The binder covers a patch of a DUF3630 family protein from Colwelliaceae where strands and loops meet a short helical turn. No experiment stands behind what follows: structures and binding outcomes are all computed.

Target sequence: MTIAETLKISTVELVNQTSLQITFVKGWYQEDIPLLTSLVLSLLKDHYLIETIQGADREYTRFKWQGDYFMLNFECYSESCWIENETKANIPLLNLIKQYIETT

Starting nanobody: QVQLVESGGGLVQAGGSLRLSCAASESLSGLFLAGWFRQAPGPEREFVATIRWSGGRTYYRNSVKGRFTISRDNAKNTVYLQMNNMKPEDTAVYYCAARSSRFRGGRGEFDYWGQGTQVTVSS

Numbering runs sequentially along each chain, not by an antibody scheme. Each design mutates the incumbent, the best nanobody so far, and is compared with it.

## Design 1

Q: In predicted binding, is R107P an improvement or a regression?

A: Neither, so the incumbent stays. The mutation removes a CDR3 positive charge near target R58, but the variant's pose is too uncertain to interpret.

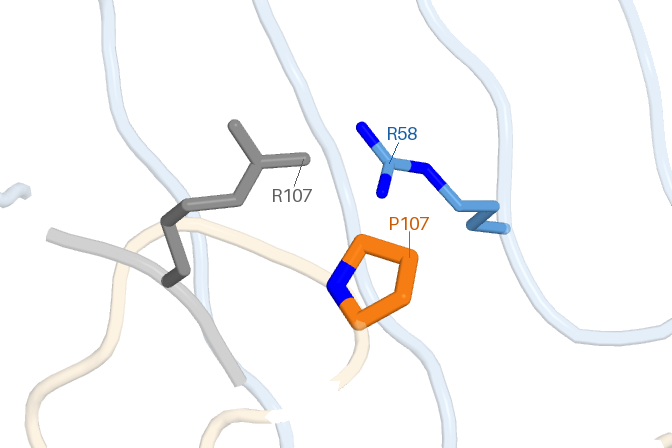
R107P overlaid on the earlier pose near target R58, with the old side chain gray, the new one orange and target residues blue. Dashes in these pictures mark polar contacts in a single prediction; a bond that most other predictions lack is treated as absent in the text.

## Design 2

Q: What does R57T+Y59F do to predicted affinity?

A: It reduces it. In CDR2, R57 forms a salt bridge with target E79 and hydrogen-bonds to the W28 backbone, while Y59 hydrogen-bonds to target Q30. Losing that charge or that hydroxyl could matter, but no reliable pose emerges.

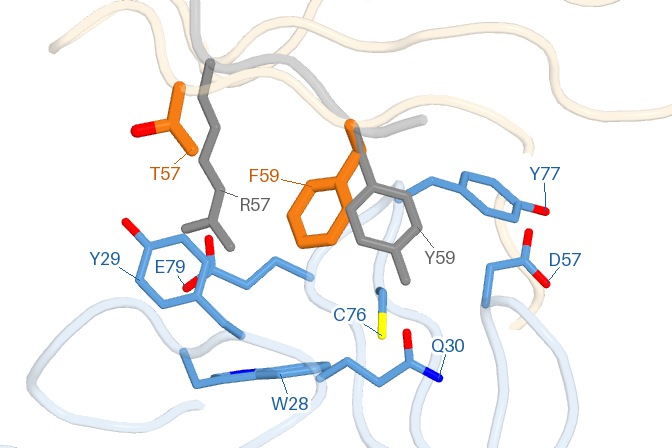
R57T+Y59F with target W28, Q30 and E79.

## Design 3

Q: How does G108R affect modelled binding?

A: It is about neutral. This CDR3 glycine only grazes target E75 and Y77, and arginine finds no lasting partner.

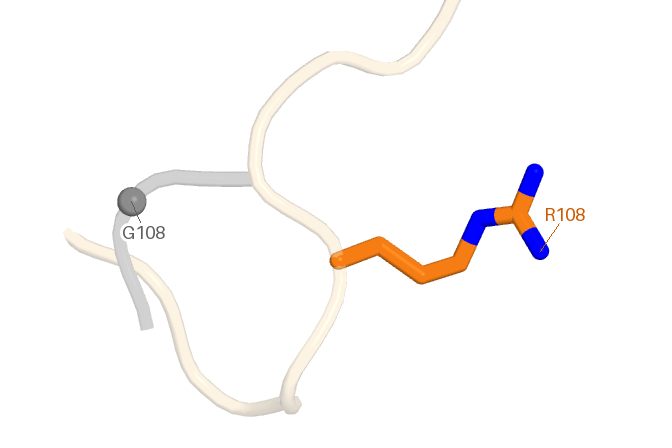
G108R, with no target residue close enough to draw.

## Design 4

Q: Would you expect Y59Q to help engage the target?

A: No, predicted engagement seems unaffected. Glutamine trades hydrogen bonding with target Q30 for E79 and the W28 backbone, while still packing against Y77. Gains and losses may cancel, and the incumbent stays.

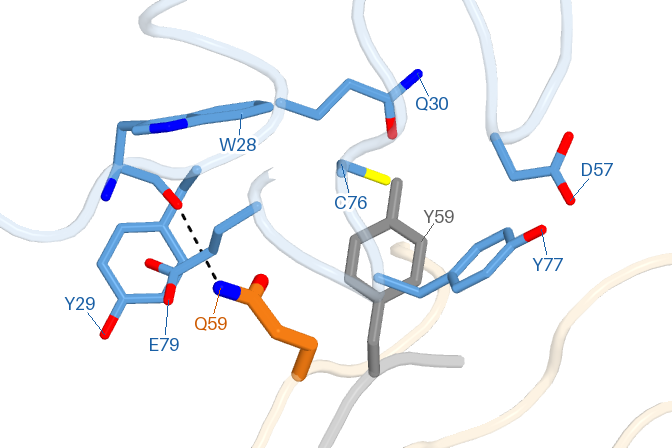
Y59Q with target W28, Q30, Y77 and E79.

## Design 5

Q: Does R104S+R107P improve or worsen predicted binding?

A: It improves it and becomes the incumbent. Neither new CDR3 residue holds a steady contact, though proline removes the charge near target R58. Since R107P alone is neutral, R104S appears to matter, perhaps only in combination; the contacts do not show why.

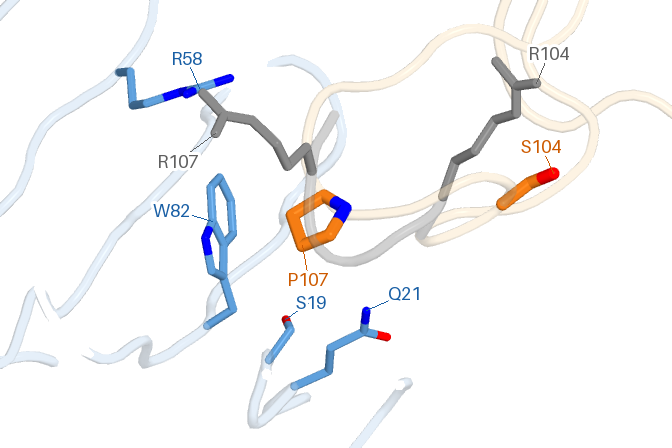
R104S+R107P with target S19, Q21, R58 and W82.

## Design 6

Q: What happens to computed affinity with R57F+F103Y?

A: It falls, and the pose is unresolved. Phenylalanine cannot reproduce the salt bridge from R57 to target E79, a plausible cost. However, CDR3 position 103, which rests against target Q21, changes too.

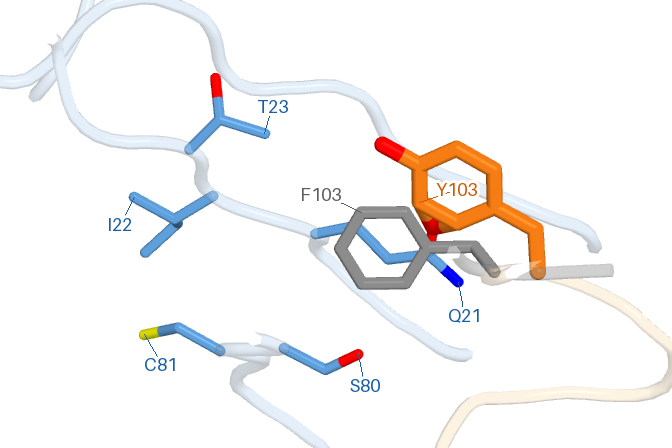
F103Y with target Q21, T23 and S80.

## Design 7

Q: What effect does T50F+P107W have on predicted binding?

A: An unfavourable one. T50 in CDR2 packs against target Y77, while P107 has no stable partner. Either large ring might crowd the interface, but without a dependable pose this is conjecture.

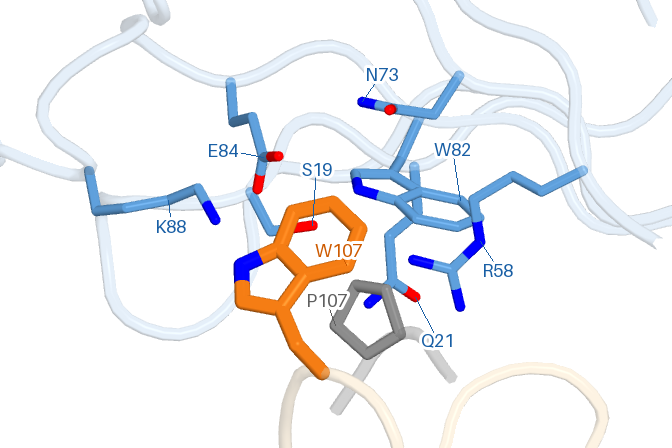
P107W overlaid on the earlier pose near target R58 and W82.

## Design 8

Q: Should T50I+Y59F help the nanobody engage?

A: No, modelled engagement is about unchanged, so neither mutation is kept. Both residues still pack against target Y77, although position 59 loses its hydrogen bonds to target Q30 and the A56 backbone. That tolerance casts suspicion on R57T in design 2.

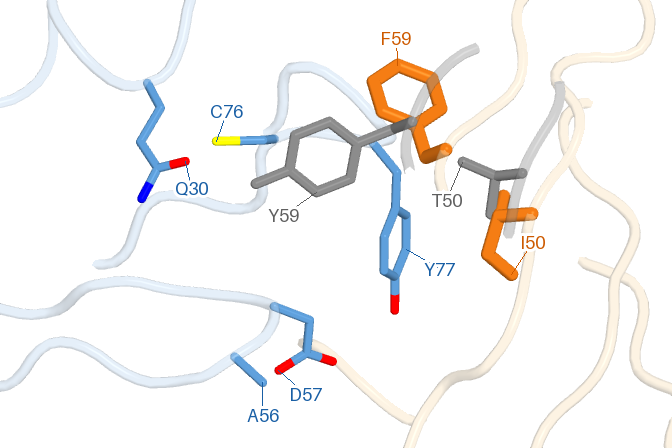
T50I+Y59F with target Q30, A56 and Y77.

## Design 9

Q: Is R102P+G108D a step forward or back in predicted binding?

A: A step back, with no trustworthy pose. R102 in CDR3 hydrogen-bonds to the backbone of target S78 and E79, and through its own backbone to S80. Proline lacks the donors for such bonds, while aspartate at 108 might also repel target E75.

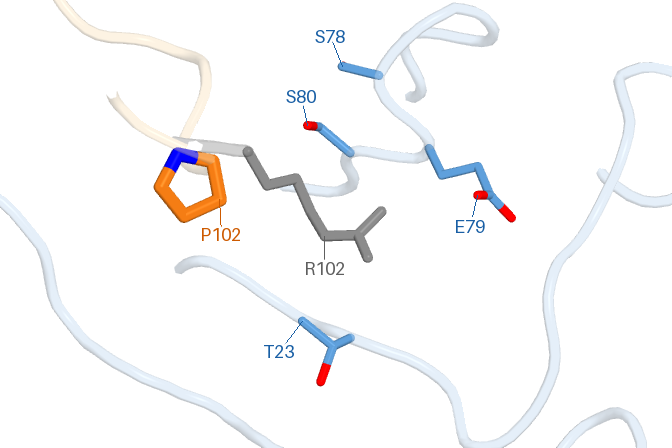
R102P with target S78, E79 and S80.

## Design 10

Q: What does R102H+P107V do to expected affinity?

A: It lowers it. Histidine is shorter than arginine and may miss the backbone of target S78 and E79. The pose is uncertain, and valine's share cannot be separated.

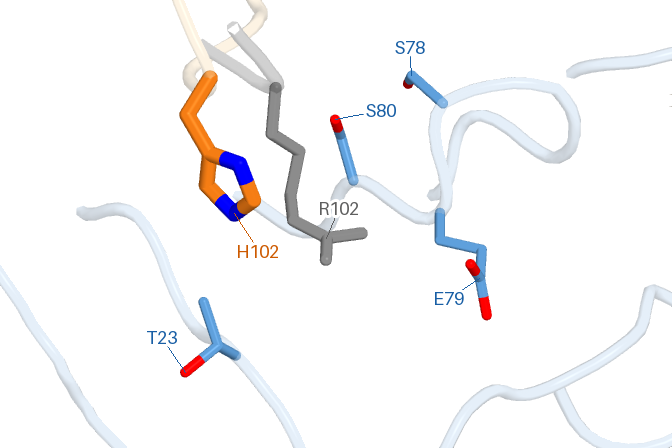
R102H with target S78, E79 and S80.

## Design 11

Q: How does modelled binding respond to R102P+P107R?

A: It suffers, again without a settled pose. Every replacement of R102 accompanies a decline, suggesting that its hydrogen bonds matter here. Yet none comes alone, and this design also restores the arginine that lay near target R58.

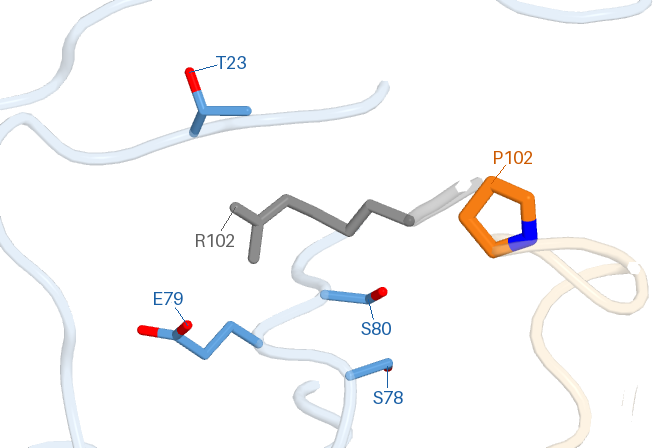
R102P with target T23, S78, E79 and S80.

## Design 12

Q: Would you expect F103Y alone to aid engagement?

A: No, the prediction is about level, and the incumbent stays. Either ring packs against target Q21, and the hydroxyl adds no bond. This points to R57F as the likelier liability in design 6.

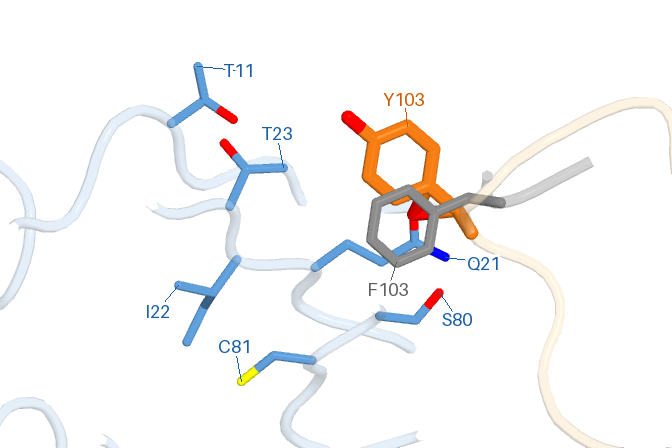
F103Y with target Q21 and T23.

## Design 13

Q: For predicted binding, is R99K+G105N a gain or a loss?

A: A large gain, making it the incumbent. In CDR3, K99 gives up arginine's salt bridge to target E75 and hydrogen bond to S78. N105 hydrogen-bonds to target N16 through both side chain and backbone, where glycine had no steady contact.

The pose also shifts: binder F37 and T50 gain contacts with target Y77, while binder Y59 releases target Q30. The asparagine may provide a new anchor, but neither mutation is tested alone.

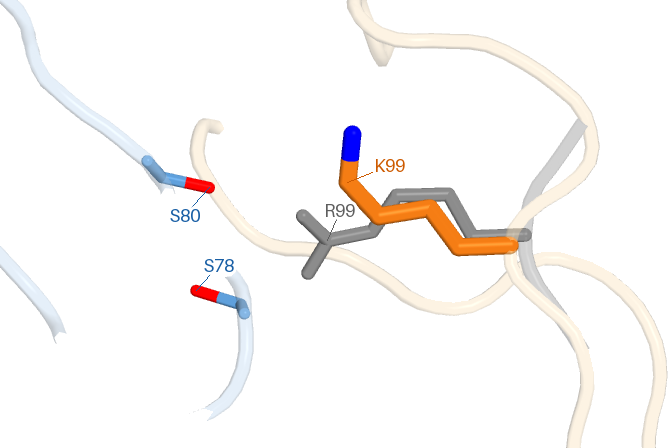
R99K, with the old binder overlaid on the new pose, near target S78 and S80.

## Design 14

Q: What does S104L+F110A do to computed affinity?

A: It reduces it sharply. Position 104 loses its backbone hydrogen bond to target Q21, and alanine at CDR3 position 110 loses the ring's packing against target Y77 and S78. The backbone bond from N105 to target N16 also disappears, suggesting a wider disturbance of the loop.

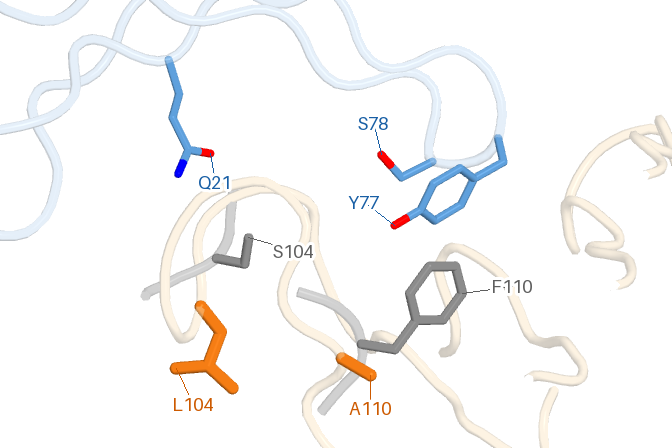
S104L+F110A with target Q21, Y77 and S78.

## Design 15

Q: How would you characterise the predicted effect of S104Y+P107H on binding?

A: Strongly unfavourable. Both new residues hydrogen-bond to target R58, and Y104 keeps the backbone bond to Q21. But proline's packing against target S19, Q21 and W82 is gone, as is the backbone bond from N105 to target N16. The new contacts apparently do not compensate.

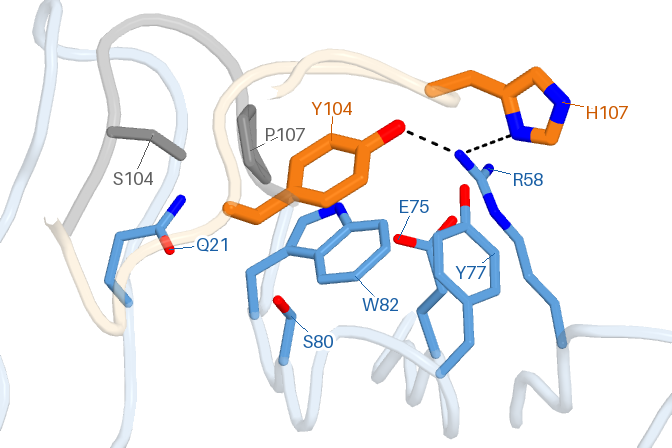
S104Y+P107H with target Q21, R58 and W82.

## Design 16

Q: Should F103V help the nanobody engage the target?

A: Yes, it is predicted to help, and it becomes the incumbent. Phenylalanine spreads across target T11, V12, E13, Q21 and T23, whereas valine touches only E13 and Q21. Lost contacts do not explain a gain; perhaps a compact side chain sits more comfortably against these strands in the shifted pose.

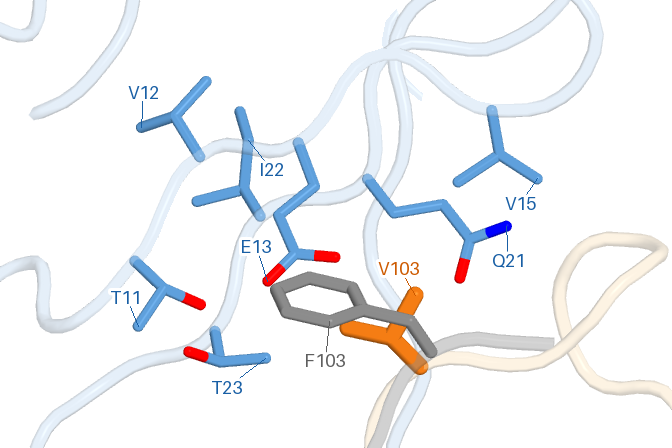
F103V with target T11, E13, Q21 and T23.

## Design 17

Q: Does V103Y+P107R advance or set back modelled binding?

A: It is a large setback. Tyrosine adds a hydrogen bond to target T11. R107 forms a salt bridge with target E84 but approaches the like charge of K88 and loses contact with S19. The backbone bond from binder G108 to target S80 also breaks.

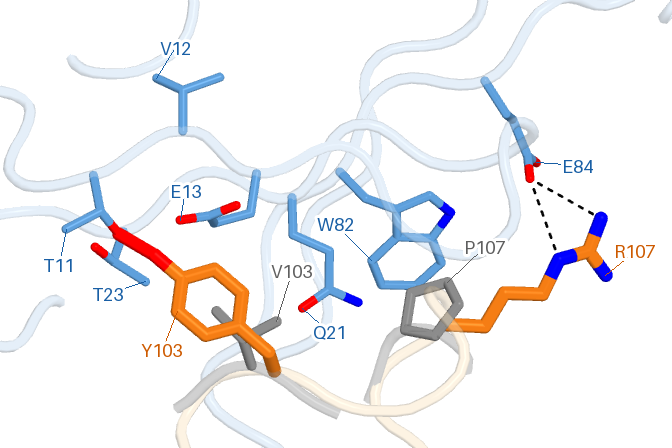
V103Y+P107R with target T11, W82 and E84.

## Design 18

Q: What does V103Y alone do to predicted affinity?

A: It cuts it sharply, so it could account for design 17's decline. Tyrosine again bonds to target T11, but position 103 leaves Q21, binder S104 loses its backbone bond there, and binder F110 leaves target S78. A ring, tolerated in the earlier pose, may now displace the loop.

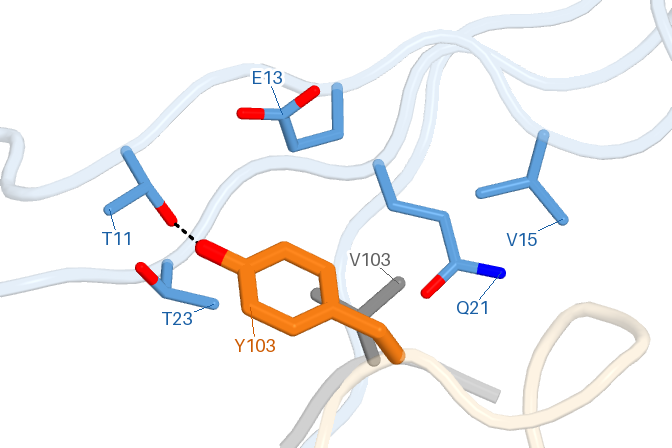
V103Y with target T11, E13 and Q21.

## What the target wants

The best nanobody is design 16, carrying R99K+F103V+R104S+G105N+R107P. Its modelled interface is confident, and it is predicted to bind far better than the start.

Final sequence: QVQLVESGGGLVQAGGSLRLSCAASESLSGLFLAGWFRQAPGPEREFVATIRWSGGRTYYRNSVKGRFTISRDNAKNTVYLQMNNMKPEDTAVYYCAAKSSRVSNGPGEFDYWGQGTQVTVSS

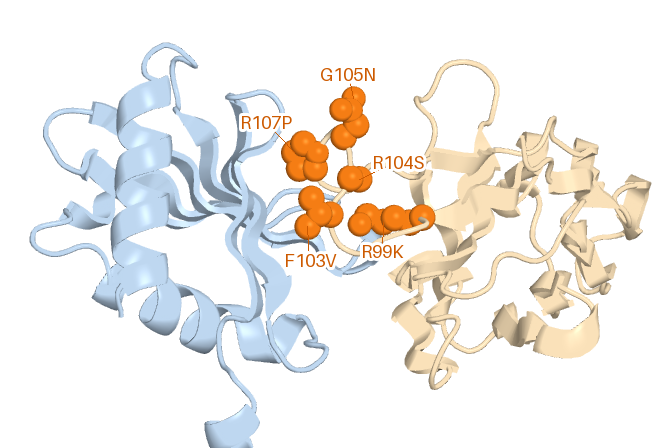
The final complex, with the target pale blue, the binder pale orange and the mutated side chains as orange spheres.

The predictions favour aromatic packing around target Y77, supplied by binder F37, F47, Y59 and F110, with T50 bonding to its backbone. Position 59 also tolerates glutamine or phenylalanine in the earlier pose. Beside this cluster, the positive charges of binder R52 and R57 pair with target E79.

In CDR3, they favour compact residues: V103 against target E13 and Q21, S104 bonding through its backbone to Q21, and P107 against S19 and W82. Binder N105, introduced together with K99, offers an amide to target N16.

Avoid an aromatic ring at 103 in the final pose. On the less direct evidence of paired mutations, also avoid replacing R57 or R102, shrinking F110, or adding bulk at 104 and 107. New hydrogen bonds do not seem to pay when the loop's existing ones break.